Nanobody mutations against a DUF4440 domain-containing protein

The starting design is a nanobody that sits on its target, a DUF4440 domain-containing protein from a Candidatus Melainabacteria bacterium, mainly through CDR3, with help from CDR2 and CDR1. All structures and outcomes here are computed predictions, and none has been tested in the laboratory.

Target sequence: MDTTTVQYEIQVLEDKLVEAELRPDPNFFQTYLDDNAIMVNEGNAAMMKDKVVAAHQPGAGPKFTRVEMFDMQIIDHGTAAVVVCNGEYEMPGKTHKLKFTRTWVKKPEGWRIVSGTVA

Starting nanobody: QVQLQESGGGLVQAGGSLRLSCAASGRTSSIYSVGWFRQAPGKEREFVATVWLAIDYTVYADFVKGRFTLSRDNAKNMVYLQMNSLKPEDTAVYYCGAARFLWFSVTEGFMDYWGQGTQVTVSS

Computed backbone of the complex, before any changes:
Amino acid sequence: MDTTTVQYEIQVLEDKLVEAELRPDPNFFQTYLDDNAIMVNEGNAAMMKDKVVAAHQPGAGPKFTRVEMFDMQIIDHGTAAVVVCNGEYEMPGKTHKLKFTRTWVKKPEGWRIVSGTVA
Amino acid sequence: QVQLQESGGGLVQAGGSLRLSCAASGRTSSIYSVGWFRQAPGKEREFVATVWLAIDYTVYADFVKGRFTLSRDNAKNMVYLQMNSLKPEDTAVYYCGAARFLWFSVTEGFMDYWGQGTQVTVSS
Repeated sequence: MDTTTVQYEIQVLEDKLVEAELRPDPNFFQTYLDDNAIMVNEGNAAMMKDKVVAAHQPGAGPKFTRVEMFDMQIIDHGTAAVVVCNGEYEMPGKTHKLKFTRTWVKKPEGWRIVSGTVA
Repeated sequence: QVQLQESGGGLVQAGGSLRLSCAASGRTSSIYSVGWFRQAPGKEREFVATVWLAIDYTVYADFVKGRFTLSRDNAKNMVYLQMNSLKPEDTAVYYCGAARFLWFSVTEGFMDYWGQGTQVTVSS
């Protein structure tokens, strides 16, 4: 199965997202989250763009020594793409695994994340 | 839906110890992290220590490492802050906060629930 143009473009952006989680880099999230993006997890907790960006400021959380995404599936819907993956976050003395979804939508200004989940 | 109540504050001489307690009640199964914050007069609320409950992982602010220890009572969803070697600059109102979202943040803006606070006063 050949990789589609959408899958290639989203993989490039997903690789940048991994680096932005690690550094951390709030500017990635400021740029690539849609202004109305919503992140949801268990219990209907929701986090809008401003809180996501703030949570990625230097010092806003533990220092990660490694961030990896694996088992990634990028489902091409043309002007949208759905990403499903596992993530592994290493911090001093602990490694934690998470599961993610992210929905990307192609806007006039480029691809933007409009929704995601973490578990 | 979740209520937090701090206790254990008071007046103590420099070098002394206090143990703060944070009792959570209500729908406590929706909480992923509990943190301690403090606010001195004229200053912003600042991070002290946070535990992520599911993974039993604790992070401390740089200024309190070695003097304060966060612990838990598994039976009651109680979180404690043992404060040793207290200094006058530790004088503040101490708050516990709890977050519903599964993410690793120590910022006050991340917390969804707050207690009323407990005063800690350290005299020289």

Residues are numbered sequentially along each chain, not by an antibody scheme. In CDR3, the binder's F101, L102, W103 and F104 form a hydrophobic run that lies across the target's strands and reaches its helices, while V106 and T107 meet the target loop around A60. In CDR2, the binder's I55 and Y57 rest near target K94, and Y32 in CDR1 hydrogen bonds to target E42. Each trial mutates the binder and is compared with the template, the best design up to that point.

1. How does F101Y, in CDR3, compare with the template? It is far less likely to bind, by the model. The phenylalanine lies against target A45, A46 and M47, whereas the tyrosine variant cannot be placed reliably. The added hydroxyl may be hard to accommodate among these nonpolar side chains.

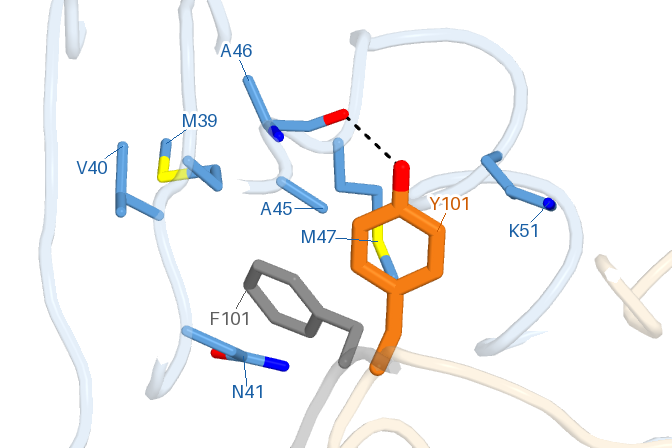
F101Y near target A45, A46 and M47, with the old side chain gray, the new one orange and target residues blue. In every panel, a dashed line is a polar contact in that particular model; a bond that most other predictions lack is treated as absent in the text.

2. What does Y57F do in CDR2? It is level with the template by the score, so the template stays. The tyrosine touches target M91 and K94 and hydrogen bonds to the backbone of P92. Phenylalanine cannot make that bond, and the nanobody docks differently, with F57 against target M47 and K51. A similar result can thus hide a different interface.

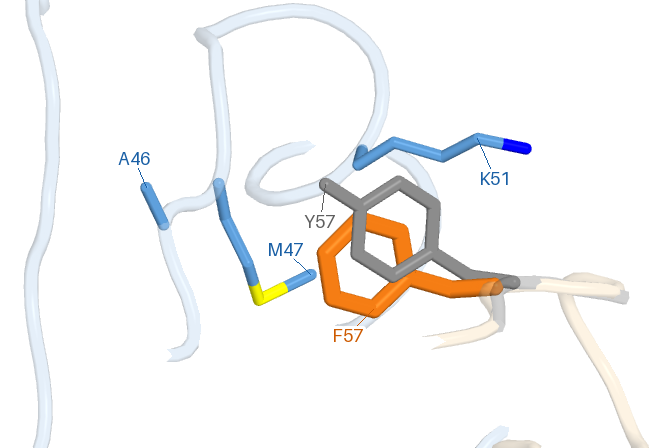
Y57F near target A46, M47 and K51, with the old binder overlaid on the new pose.

3. How does F101L fare? By the score it is far inferior. The contacts with target A45, A46 and M47 give way to an uncertain pose. Leucine is still hydrophobic, so together with trial 1 this suggests that the site favors a flat, nonpolar ring.

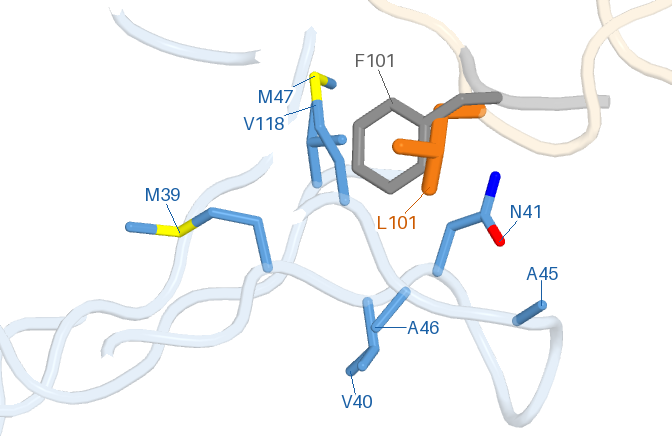
F101L with target M39, A45, A46 and M47.

4. What follows from V106T+F110W, both in CDR3? The model finds this pair less likely to bind. Binder V106 originally lies along target A60 and G61, with a backbone hydrogen bond to A60, and F110 touches target M47. The nanobody now shifts, bringing T106 into a hydrogen bond with target E42 and W110 against target H96 and L98. Neither mutation can be blamed alone.

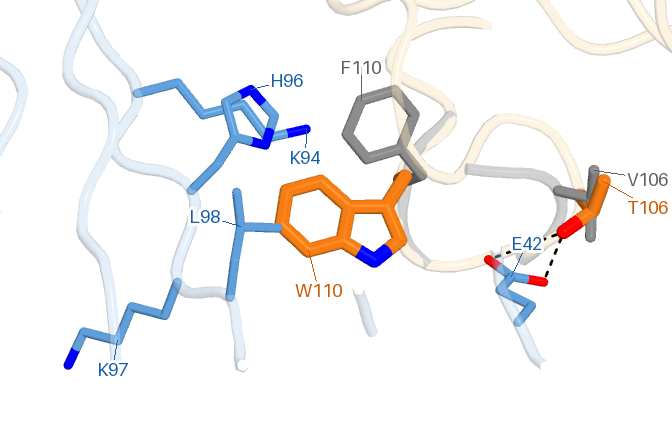
V106T+F110W near target E42, H96 and L98, with the old binder overlaid on the new pose.

5. What is the effect of I55P+L102V, in CDR2 and CDR3? The variant is inferior by the score, and its placement is unresolved. Binder I55 touches target K94 and H96 and makes a backbone hydrogen bond to K94, while L102 reaches target N41, L98, V118 and A119. Proline restricts the backbone and lacks an amide hydrogen, and valine has less reach, so either could be responsible.

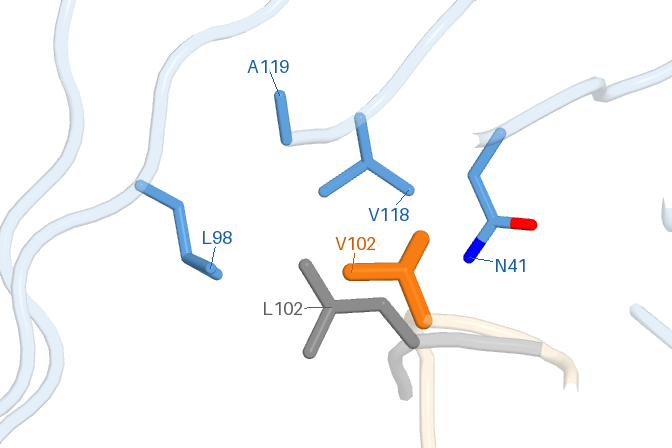
L102V near target N41, L98, V118 and A119, with the variant overlaid on the earlier pose.

6. Where does F104Y, in CDR3, leave the design? It becomes far less likely to bind, by the model. The phenylalanine nestles among target P62, F64, M91 and H96, but no dependable pose emerges with tyrosine. This largely nonpolar pocket may lack room or a partner for the hydroxyl.

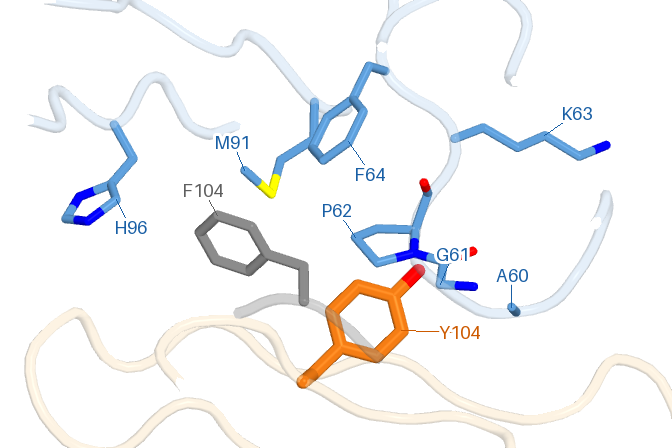
F104Y near target P62, F64, M91 and H96, with the variant overlaid on the earlier pose.

7. How does W103L, also in CDR3, turn out? It is far inferior by the score. Tryptophan spans target E21, H56, Y89, L98 and F100, linking helices and strands, and the leucine variant finds no convincing position. The smaller side chain probably cannot fill this broad, aromatic-rich site.

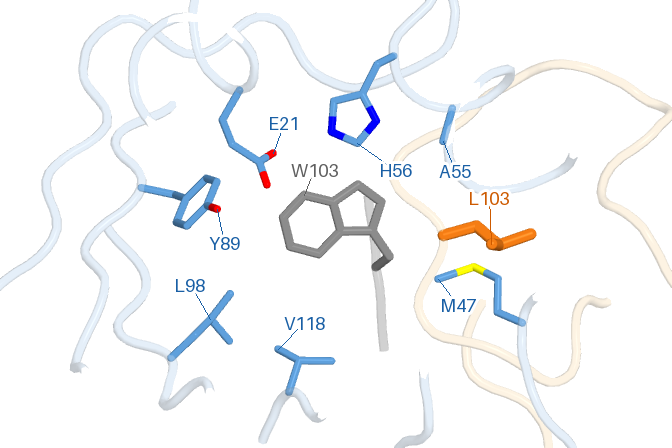
W103L with target E21, H56, Y89 and L98.

8. What happens with L102F+V106T? The pair is more likely to bind, by the model, and becomes the template. Binder F102 keeps leucine's contacts with target N41 and V118, trading L98 and A119 for M39, V40 and M47. T106 retains the backbone bond to target A60 and adds hydrogen bonds to the G59 and A60 backbone, which suits a small polar side chain beside a loop. Elsewhere, binder Y32 switches its hydrogen bond from target E42 to N41. Either mutation may supply the gain.

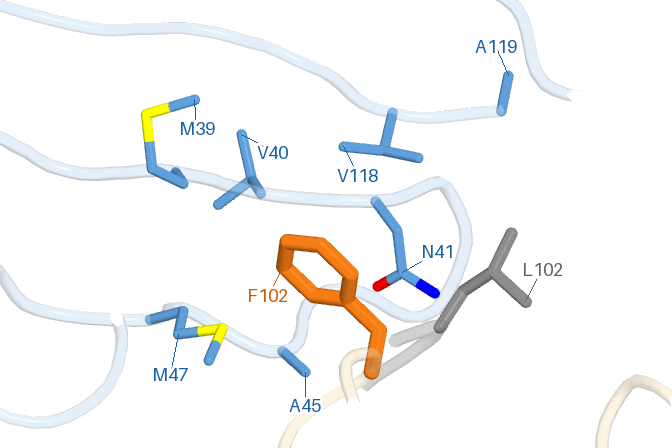
L102F with target M39, V40, N41, M47 and V118.

9. How does the CDR3 pair R100I+F110W compare? By the score it is far inferior, and the model cannot settle on a pose. In the template, binder R100 only grazes target A45, while F110 rests against target K51 and bonds to it through the backbone. These contacts do not explain so large a drop or show which mutation causes it.

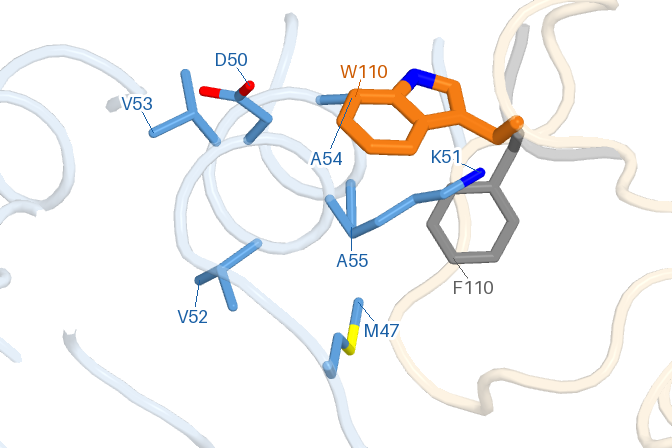
F110W near target M47, K51, V52 and A55, with the variant overlaid on the earlier pose.

10. What comes of Y32F+F110W, in CDR1 and CDR3? The model rates it far less likely to bind. Binder Y32 hydrogen bonds to target N41, which a phenylalanine side chain cannot do. The nanobody reorients, with F32 against target A60, G61 and P62, and position 110 leaving target K51 for H96 and L98. The lost hydroxyl, the larger ring or both may favor this rearrangement.

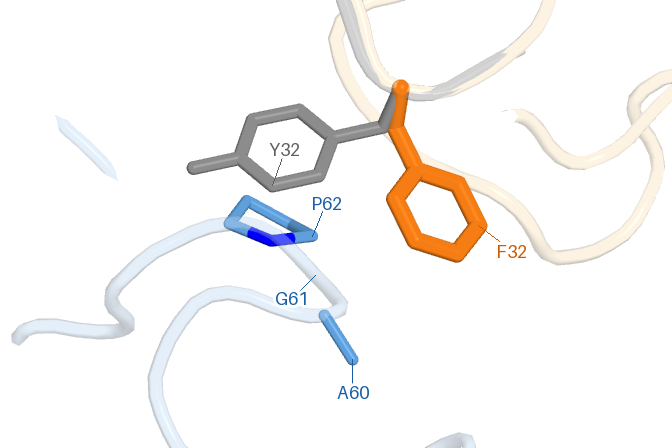
Y32F near target A60, G61 and P62, with the old binder overlaid on the new pose.

11. How does A54K+F110W, in CDR2 and CDR3, perform? It is superior by the score, and both mutations enter the template. Binder A54 has no consistent partner, whereas lysine forms a salt bridge with target E42. W110 keeps the contact and backbone bond with target K51 and extends to M48 and A55, although binder Y32 loses its bond to target N41. Since F110W also appears in three losing pairs, the salt bridge may help hold a pose that suits the larger ring, but neither mutation is tested alone.

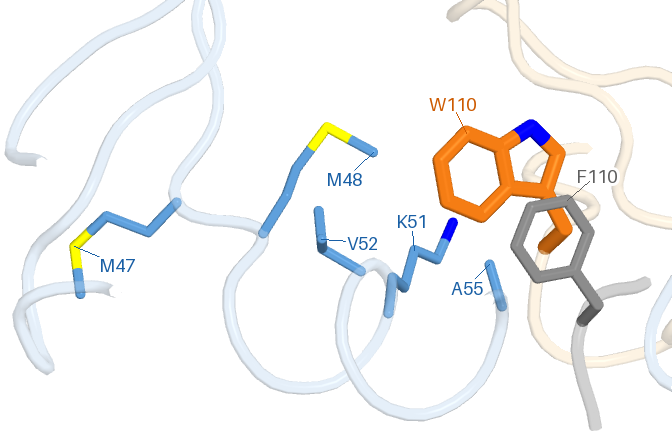
F110W with target M48, K51, V52 and A55.

12. What do V59L+S105L, in CDR2 and CDR3, bring? The variant is far less likely to bind, by the model. Binder V59 sits against target P62, but L59 only brushes G61 and P62. Position 105 stays marginal, skimming target A55 and A60 as serine and A60 and G61 as leucine. Binder F101 also loses target M39 and M48, so the extra bulk beside the loop may disturb the fit further away.

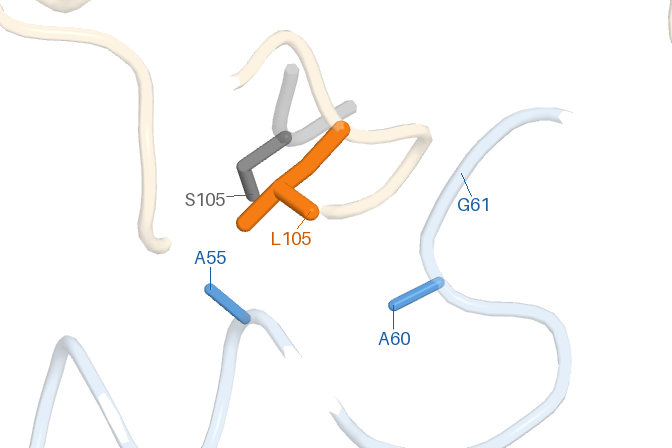
S105L with target A55, A60 and G61.

13. What is the result of F104S? By the score it is far inferior, with no trustworthy pose. Serine is too small and polar to replace the ring among target P62, F64, M91 and H96. Given that tyrosine also loses, this pocket appears to need both bulk and a nonpolar tip.

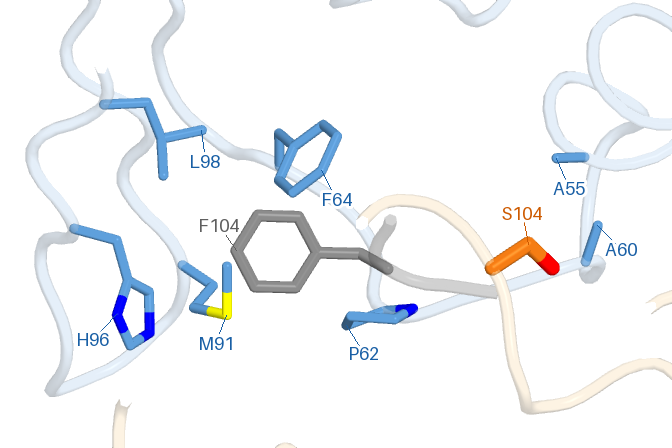
F104S near target P62, F64, M91 and H96, with the variant overlaid on the earlier pose.

14. How does Y57M+F101H measure up? The model makes it less likely to bind. Binder M57 keeps the tyrosine's contacts with target M91 and H96 but loses K94. H101 gains a hydrogen bond to target N44 and still touches M48, yet gives up phenylalanine's contacts with M39, N41, A45 and A46. The new bond seems not to repay the lost packing, though the two mutations are not separated.

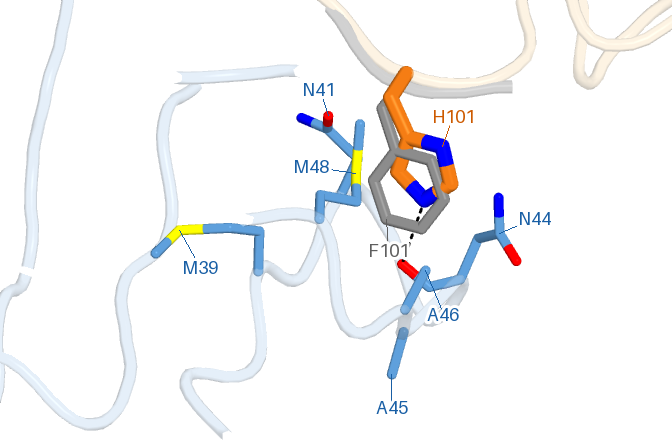
F101H with target M39, N41, N44, A45, A46 and M48.

15. What does K54S+R100G do? It is far inferior by the score, and its docking is uncertain. Serine cannot form binder K54's salt bridge to target E42. Glycine could in principle keep R100's backbone hydrogen bond to target N41, but its flexibility may loosen CDR3. Either effect might account for the drop.

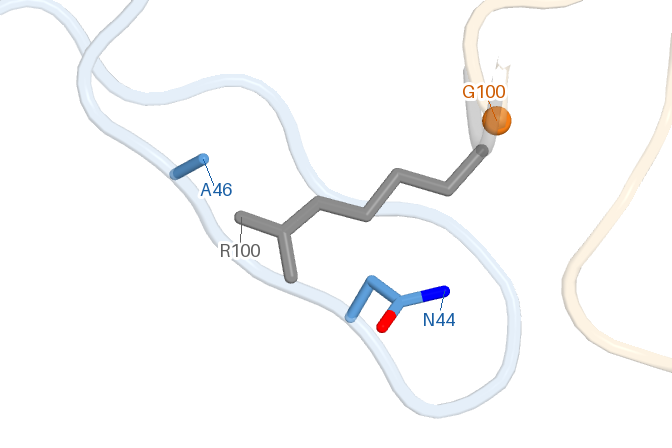
R100G near target N44 and A46, with the variant overlaid on the earlier pose.

16. How does R100I fare by itself? It is more likely to bind, by the model, and becomes the template. Isoleucine keeps the backbone bond to target N41 and adds contact with N44. In CDR2, binder I55 and Y57 regain their hydrogen bonds with target K94 and P92. A β-branched side chain may steady the loop against the target strand. The same mutation is part of the losing pair in trial 9, before K54 is present, so context appears to matter.

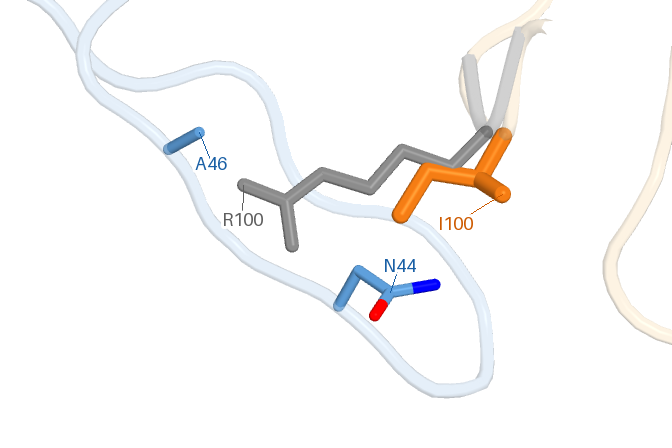
R100I with target N44 and A46.

17. What follows from R27G+D112L, in CDR1 and CDR3? The score marks it as far inferior, and the variant has no well-defined placement. Binder R27 makes only glancing contact with target G43 and N44, while D112 forms a salt bridge with target K51. Losing that charge pair is a plausible cause, though glycine could also unsettle CDR1.

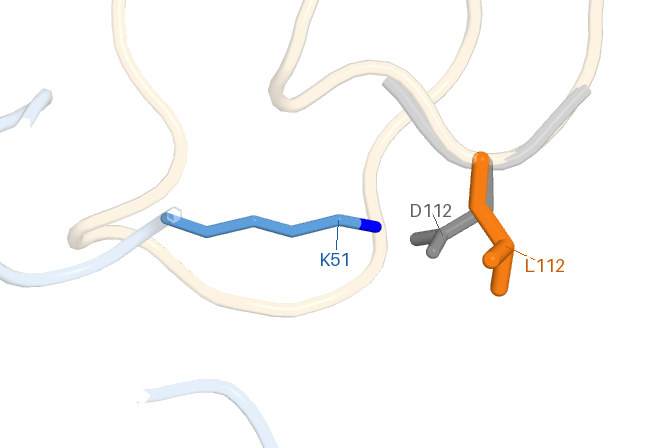
D112L near target K51, with the variant overlaid on the earlier pose.

18. Where does R27S+I100V stand? It is about as likely to bind as the template, by the model, and is not carried forward. Binder S27 loses arginine's faint contact with target G43 and N44, while V100 keeps both the backbone bond to target N41 and the contact with N44. This suggests that the arginine contributes little and that either β-branched hydrophobic residue serves at position 100.

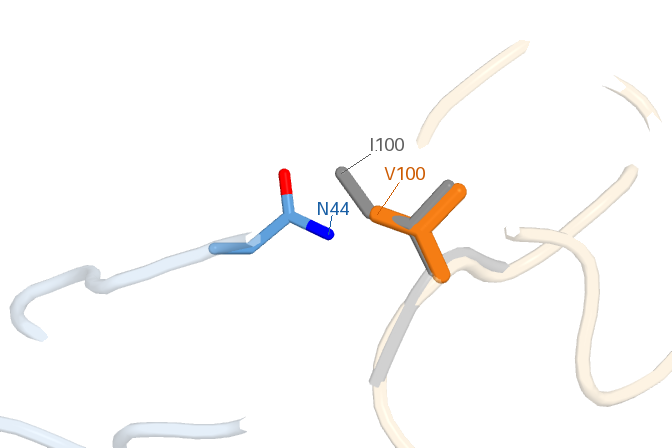
I100V with target N44.

The best design is the template from trial 16, which carries A54K+R100I+L102F+V106T+F110W. It is far superior to the start by the score, and its interface is predicted with confidence.

Final nanobody: QVQLQESGGGLVQAGGSLRLSCAASGRTSSIYSVGWFRQAPGKEREFVATVWLKIDYTVYADFVKGRFTLSRDNAKNMVYLQMNSLKPEDTAVYYCGAAIFFWFSTTEGWMDYWGQGTQVTVSS

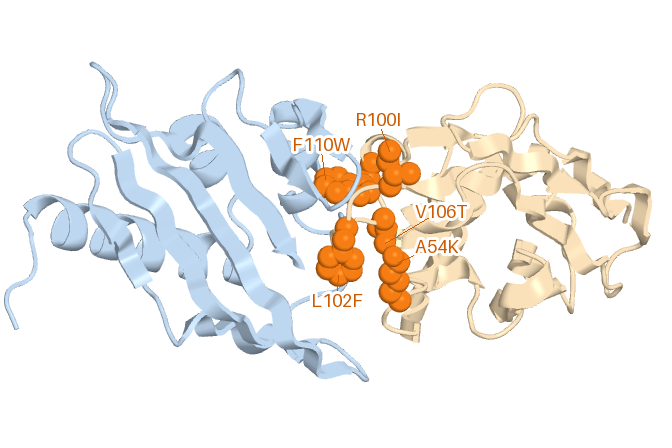
The final complex, with the target pale blue, the binder pale orange and the side chains that differ from the start as orange spheres.

The predictions favor an aromatic core in the binder's CDR3. F101 covers the target strands around M39 and A45, F102 ends up against target L98 and V118, W103 fills the site near target H56 and Y89, and F104 fits among target P62, F64, M91 and H96. W110 adds a broad ring against target M48, K51, V52 and A55, though it wins only together with K54.

Around this core, the model favors isoleucine or valine at binder position 100, threonine at 106 to bond with the target's A60 backbone, and an acidic residue at 112 facing target K51. In CDR2, I55 and Y57 hold the target near K94. The evidence for T106, D112 and K54 comes from paired mutations, and K54's salt bridge to target E42 is not among the final model's contacts.

The changes to avoid, by these predictions, are added hydroxyls on binder F101 or F104, smaller side chains at 101, 103 or 104, and enlarging 59 and 105 together beside the target's A60 loop.